Interviewer: What chemical problem does this site pose?

Designer: The target, a DUF2809 domain-containing protein, presents a helical surface where charged side chains and exposed backbone lie beside a small nonpolar patch. A binder that displaces water here has to offer those polar groups new partners.

Interviewer: The target sequence is: MNRVALGFVLAMAYNSSILIFSKGLSGNLGAIDPLFSPNGCIGVLLWGLAYLALARSYADAPAVALVFALEKLFYGCHWLLWLKDHGGQLAEIRAADPLAGFFYSTYGSGDLVFMVFFGWVAWQHRHPKQANTSS

The starting nanobody is: EVQLVESGGGLVQPGGSLRLSCAASGYIDDRDLLGWYRQAPGKGREFVAAIISPGVTLYADSVKGRFTISRDNSKNTVYLQMNSLRAEDTAVYYCAARRSYYGAETYWGQGTQVTVSS

Backbone model:
Amino acid sequence: MNRVALGFVLAMAYNSSILIFSKGLSGNLGAIDPLFSPNGCIGVLLWGLAYLALARSYADAPAVALVFALEKLFYGCHWLLWLKDHGGQLAEIRAADPLAGFFYSTYGSGDLVFMVFFGWVAWQHRHPKQANTSS
Amino acid sequence: EVQLVESGGGLVQPGGSLRLSCAASGYIDDRDLLGWYRQAPGKGREFVAAIISPGVTLYADSVKGRFTISRDNSKNTVYLQMNSLRAEDTAVYYCAARRSYYGAETYWGQGTQVTVSS
């Protein structure tokens, strides 16, 4: 498995960790921010499956990699705004639910890293492959 | 500036109940944190319960199912109903308020003593 395909698998694994932080889709995260309701967490898992599905075909679908970069940008920006507007609540969240506290302290940083990764993949493959081979 | 005044503490037997009140002077948005901490002798201050927005309540594991936090929107007052009290609940209970934004300072009340003893 090449290093780029590994990056897609790692992004899927990153999204899948939401099963741990959500305590098996219990609704604990959604009580704090509706973006991470059980349905929202299922959406995060589905994005992870999409990364895995592209892990061996990314060169053929750079526009899909761009969509992944935009998706990660959305979560990263949402996270930064949440920290700005609601970060004063983190200590109490951590005291009541340490997993949720860790999640809300950190999740967008990984999303921003993967945003850069997916953007780089999209950029590297932005030109159509040469369709005509004379040999 | 926000000032917080607690009331309702006292002596109660194990298994008993108390209701703490905290009246806030000054403006507290319904999205701001309003809640309770406690400090037992020789221990650090620990989180008990808070309301962090309408319908969103947080409880420490040690008090879940026994304590209930509520807010009277018309009186700028938060209540802590403490049921099934245990000796380990003995502490000074502090009301706390904090704006929701990052870096906001905490406003503390003076504390009210709760003692659970047979």
């Amino acid at each position: 498995m090449n290093r780029v395909a590994l990056g897609f698998v790692l992004a899927m694994a990153y999204n899948s960790s939401i099963l741990i932080f959500s305590k098996g889709l219990s609704g604990n995260l959604g009580a704090i921010d509706p973006l991470f309701s059980p349905n929202g967490c299922i959406g995060v898992l589905l994005w992870g499956l999409a990364y895995l599905a592209l892990a061996r075909s990314y060169a053929d679908a750079p526009a899909v990699a761009l969509v992944f970069a935009l998706e990660k940008l959305f979560y990263g920006c949402h996270w930064l705004l949440w920290l700005k507007d609601h970060g004063g609540q983190l200590a109490e969240i951590r005291a009541a639910d340490p997993l949720a506290g860790f999640f809300y302290s950190t999740y967008g940083s990984g999303d921003l890293v993967f945003m850069v990764f997916f953007g780089w993949v999209a950029w590297q493959h932005r030109h159509p492959k040469q369709a005509n081979t004379s040999s | 500036e926000v000032q917080l005044v607690e009331s309702g503490g006292g002596l109660v037997q194990p298994g008993g109940s108390l209701r703490l009140s905290c009246a806030a002077s000054g403006y507290i948005d319904d999205r701001d944190l309003l809640g309770w901490y406690r400090q037992a002798p020789g221990k650090g201050r620990e989180f008990v319960a808070a309301i962090i927005s309408p319908g969103v309540t947080l409880y420490a594991d040690s008090v879940k199912g026994r304590f209930t936090i509520s807010r009277d929107n018309s009186k700028n007052t938060v209540y802590l109903q403490m049921n099934s009290l245990r000796a380990e609940d003995t502490a000074v209970y502090y009301c706390a308020a904090r704006r929701s934004y990052y870096g906001a300072e905490t406003y503390w009340g003076q504390g009210t003593q709760v003692t659970v003893s047979s």

How should we read the comparisons?

Designer: All structures and changes in binding are computed predictions, not measurements. Numbering runs sequentially along each chain, and every edit is to the binder, made on the best design so far and compared with it.

Interviewer: What does Ile52Gln do?

Designer: Ile52, in CDR2, rests against target Gln89 and shares a backbone hydrogen bond with it. The mutant is a far poorer predicted binder, so isoleucine stays. It cannot be placed reliably on the target, leaving no new contacts to read. A polar amide may be a poor substitute for compact hydrocarbon packing.

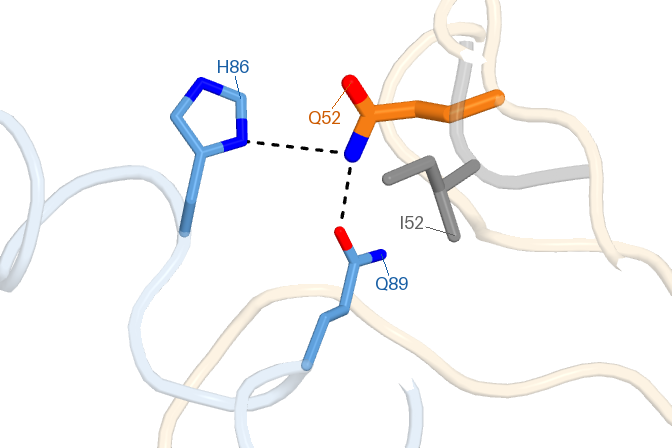
Ile52Gln with target His86 and Gln89, showing the old side chain in gray, the new one in orange and target residues in blue. In every panel, a dashed line is a polar contact in that particular model; the text counts only contacts that most of the models share.

Interviewer: And Arg31Lys, in CDR1?

Designer: Arg31 has a backbone hydrogen bond to target Gln89. Lysine gives a better predicted binder and is carried forward. It keeps that bond and the positive charge, and also lies against target His86. Its slimmer tip may fit there more easily, though that is a tentative reading.

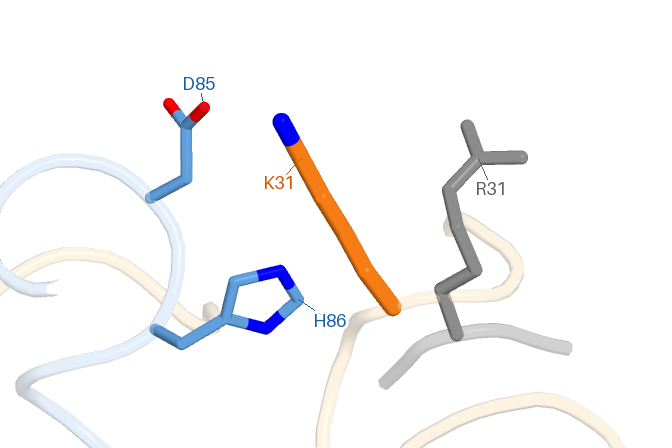
Arg31Lys beside target Asp85 and His86.

Interviewer: What about Tyr59Arg?

Designer: Tyr59, in CDR2, only grazes target Ala96. This mutant is a poorer predicted binder and is dropped. Arginine is just as peripheral, but in CDR3, Arg98 loses its packing on target Gly88 and Tyr101 loses a backbone hydrogen bond to the same glycine. The cost therefore seems indirect.

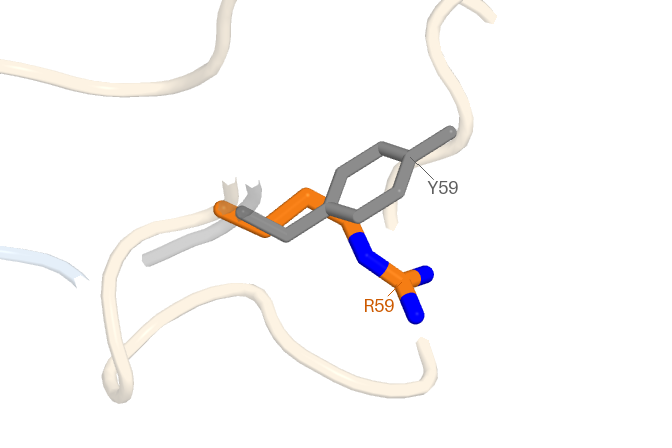
The binder's Tyr59Arg edit in close-up.

Interviewer: How does Ile52Tyr fare?

Designer: In the best design so far, Ile52 touches target Gln89 and Ile93 and has its backbone bond to Gln89. With tyrosine, the design is a poorer predicted binder, so the edit is left behind. The ring touches both residues and reaches target His86, but the backbone bond goes, as does the one from binder Tyr101 to target Gly88. Together with the glutamine result, this suggests a preference for a compact, nonpolar side chain.

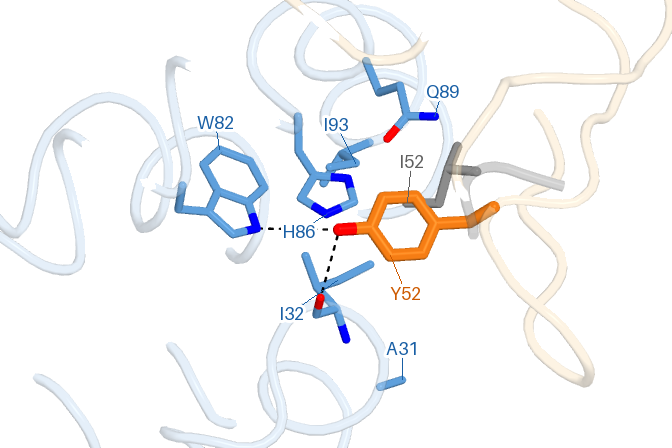
Ile52Tyr among target Ala31, Ile32, Trp82, His86, Gln89 and Ile93.

Interviewer: What happens with Tyr102Leu?

Designer: Tyr102, in CDR3, lies against target Gly87. The mutant is a better predicted binder and becomes the best design so far. Leucine keeps that contact and adds a hydrogen bond between its backbone and that of target Lys84, a bond the starting design also has. Glycine leaves the target's main chain exposed, and a smaller side chain may let the loop settle against it more comfortably.

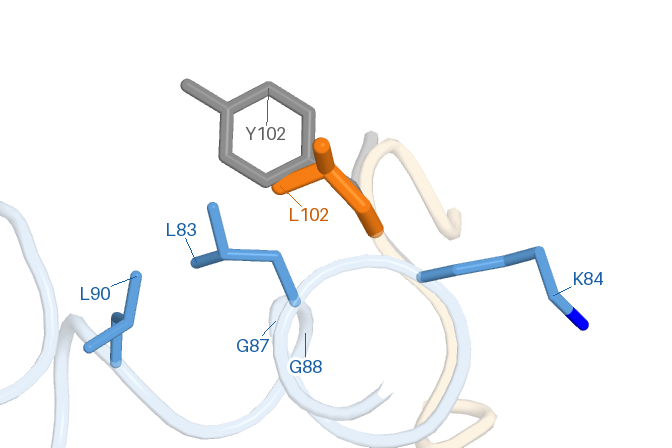
Tyr102Leu with target Leu83, Lys84, Gly87, Gly88 and Leu90.

Interviewer: And Leu58Ile?

Designer: Leu58, in CDR2, nestles against target Glu92, Ile93 and Ala96. Its isomer makes a much poorer predicted binder, so leucine remains. Isoleucine keeps the first two contacts but misses Ala96. Binder Leu102 also loses its bond to target Lys84, and a new salt bridge from binder Lys31 to target Asp85 does not compensate. Branching closer to the backbone probably gives the wrong shape for this patch.

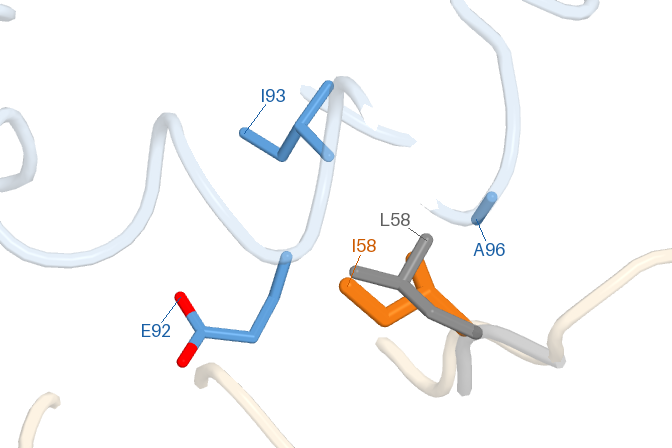
Leu58Ile with target Glu92, Ile93 and Ala96.

Interviewer: What comes of Leu33His?

Designer: Leu33, in CDR1, leans on target Glu92. The result is a far poorer predicted binder, which is set aside. Yet histidine keeps the contact and adds a hydrogen bond to Glu92, so the contacts do not explain the drop. Perhaps a rigid polar ring is hard to accommodate beside a glutamate that already has partners.

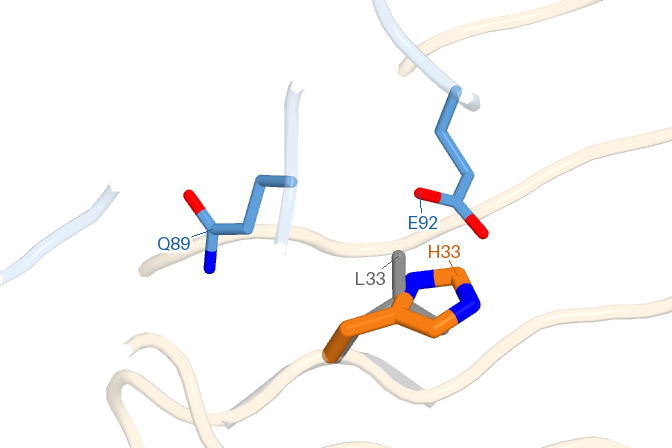
Leu33His near target Gln89 and Glu92.

Interviewer: What about Arg98Glu?

Designer: Arg98, in CDR3, forms a salt bridge with target Glu92, and both touches target Gly88 and hydrogen-bonds to its backbone. Glutamate yields a much poorer predicted binder, so arginine is retained. No trustworthy bound arrangement emerges. The likely reason is that a carboxylate repels Glu92 and cannot donate a hydrogen bond to the backbone.

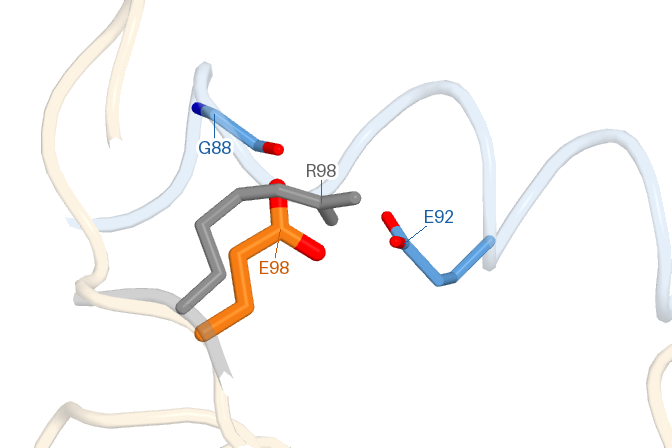
Arg98Glu with target Gly88 and Glu92.

Interviewer: And Thr57Pro?

Designer: Thr57, in CDR2, has no consistent contact with the target. This mutant is a better predicted binder, and Pro57 joins Lys31 and Leu102 in the design. Proline makes no lasting contact either, and binder Ile52 loses its backbone bond to target Gln89, so the contacts offer no explanation. Proline restricts the backbone and might steady the neighboring Leu58.

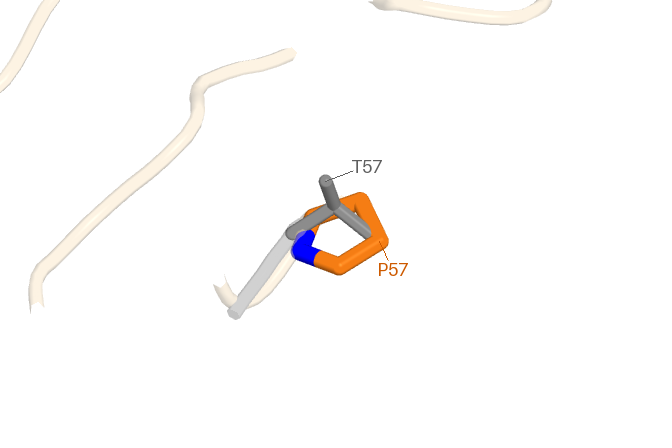
A close view of the binder's Thr57Pro edit.

Interviewer: What does Ser100Asn change?

Designer: Ser100, in CDR3, hydrogen-bonds to the backbone of target Asp85, while its own backbone pairs with target Gly87 and Gly88. Asparagine makes a poorer predicted binder and is not kept. It preserves those bonds, adds packing on Asp85 and bonds to the backbone of target His86. However, binder Tyr101 and Leu102 lose their backbone bonds to target Asp85 and Lys84, respectively. The larger residue seems to gain contacts at its neighbors' expense.

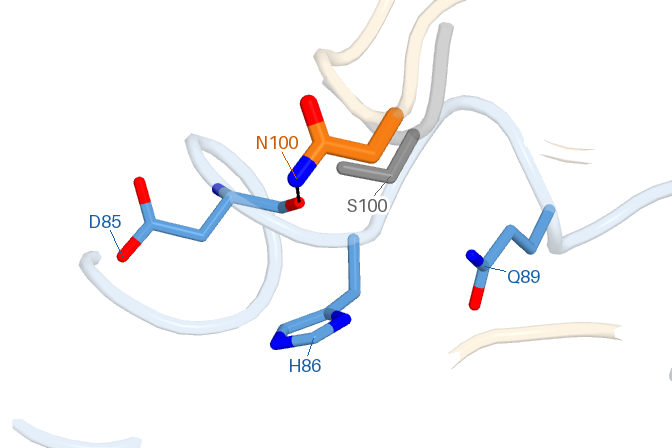
Ser100Asn with target Asp85, His86 and Gln89.

Interviewer: How about Leu33Pro?

Designer: Leu33 still sits against target Glu92. The mutant is a comparable predicted binder, so leucine stays. Proline touches target Gln89 and Glu92, binder Ala50 and Ile52 also meet Glu92, and Ile52 regains its bond to Gln89. Binder Tyr101 loses its bond to target Asp85, so gains and losses may cancel.

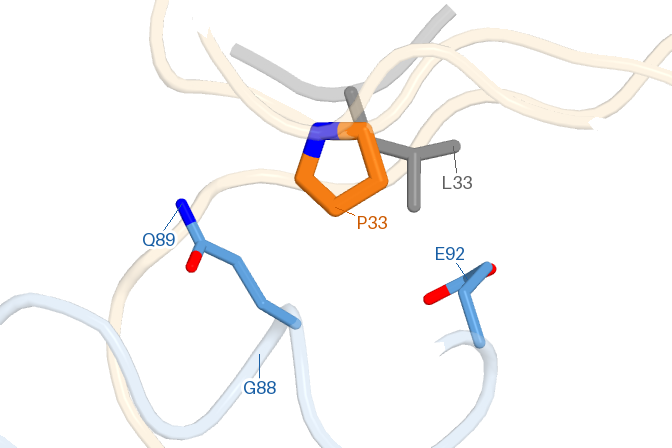
Leu33Pro beside target Gly88, Gln89 and Glu92.

Interviewer: And Leu33Thr?

Designer: This replaces the same leucine on target Glu92. It is neither a better nor a poorer predicted binder to any clear degree, and is not adopted. Threonine keeps the contact, and binder Ala50 again meets Glu92. With proline and threonine tolerated but histidine not, size and shape appear to matter more here than polarity.

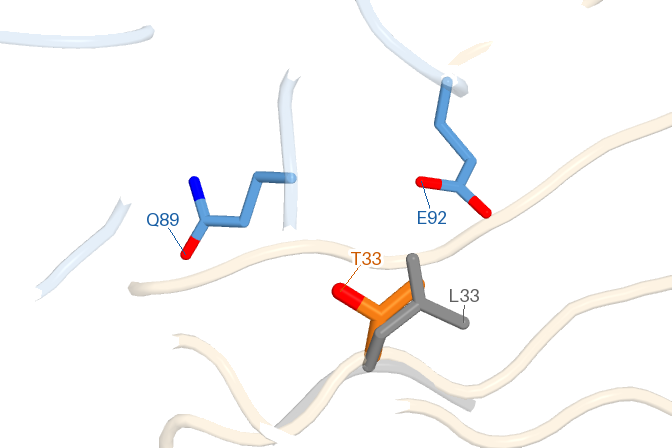
Leu33Thr beside target Gln89 and Glu92.

Interviewer: What follows from Arg99Ile?

Designer: Arg99, in CDR3, just brushes target Gly88. The mutant is a far poorer predicted binder and is discarded. Isoleucine brushes Gly88 too, and binder Ser53 and Ser100 even gain contacts with target Gln89, which leaves the result unexplained. A branched, nonpolar residue between Arg98 and Ser100 may alter the loop's shape, or the lost charge may matter.

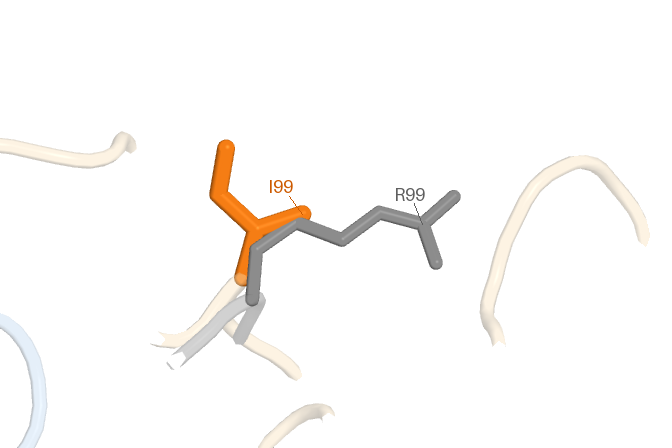
The binder's Arg99Ile edit at close range.

Interviewer: What about Asp32Thr?

Designer: Asp32, in CDR1, does not steadily engage the target. Threonine gives a roughly equivalent predicted binder, so aspartate remains. The new residue has no steady contact either. Binder Leu33, Ser53 and Ser100 gain contacts with target Gln89 to no evident benefit, and the charge at position 32 seems dispensable.

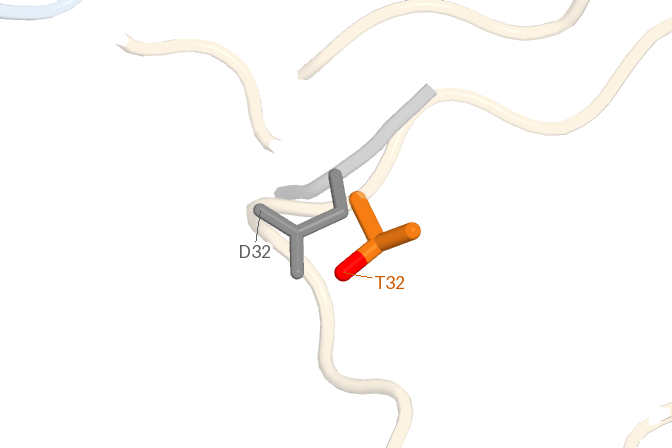
Asp32Thr on the binder, in close-up.

Interviewer: And Lys31Arg?

Designer: In the best design so far, Lys31 only skims target Gln89. Restoring arginine leaves about as good a predicted binder, and lysine is kept. Arginine recovers the backbone bond to Gln89. Lysine's earlier advantage apparently depends on context, which fits its no longer resting on target His86 after the intervening edits.

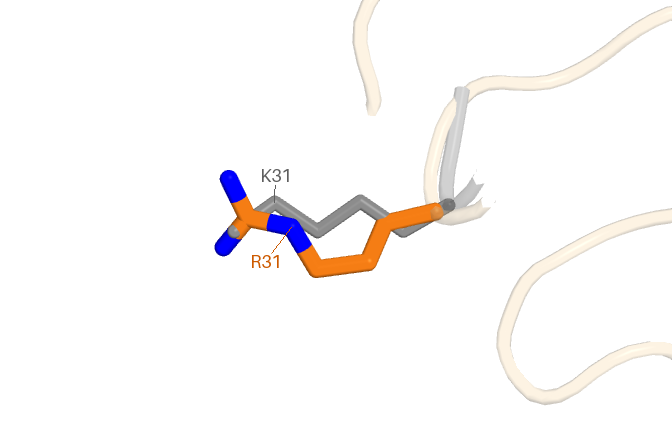
A close-up of Lys31Arg on the binder.

Interviewer: Which design comes out best overall?

Designer: Arg31Lys/Thr57Pro/Tyr102Leu, a far better predicted binder than the start, with a confidently modelled interface. Its sequence is: EVQLVESGGGLVQPGGSLRLSCAASGYIDDKDLLGWYRQAPGKGREFVAAIISPGVPLYADSVKGRFTISRDNSKNTVYLQMNSLRAEDTAVYYCAARRSYLGAETYWGQGTQVTVSS

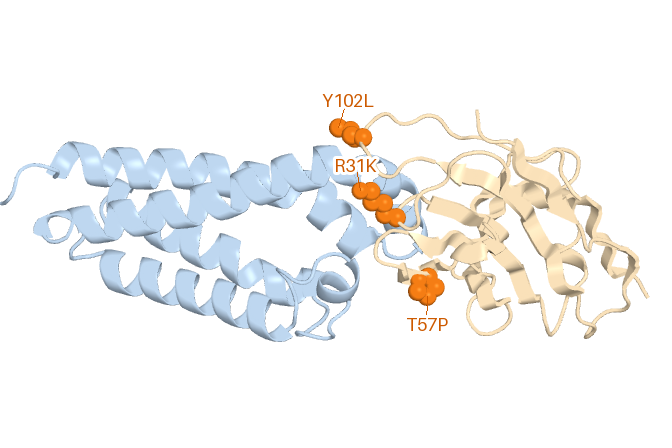
The whole complex, with the target pale blue, the binder pale orange and the Arg31Lys/Thr57Pro/Tyr102Leu side chains as orange spheres.

Interviewer: So what does this target want from a binder?

Designer: The predictions favor surrounding target Glu92 with a salt bridge from binder Arg98, a hydrogen bond from Tyr37, and packing from Leu33, Phe47 and Leu58. The framework residues Tyr37 and Phe47 are never edited, so their roles rest on contacts alone. Beside that glutamate, shape-matched aliphatic side chains are preferred: binder Ile52 against target Gln89 and Ile93, and binder Leu58 reaching target Ala96.

They also favor a CDR3 that hydrogen-bonds along the backbone of target Lys84, Asp85, Gly87 and Gly88, using a small serine at 100, the main chain of Tyr101 and leucine at 102. Binder Pro57, Tyr59 and Arg99 are preferred to the alternatives tried, despite little direct contact, while positions 31 and 32 allow some latitude.

The predictions argue against a negative charge at binder position 98, glutamine or tyrosine at 52, histidine at 33, isoleucine at 58 or 99, and asparagine at 100. An added contact is no guarantee of a better predicted binder, especially when CDR3 gives up backbone hydrogen bonds in exchange.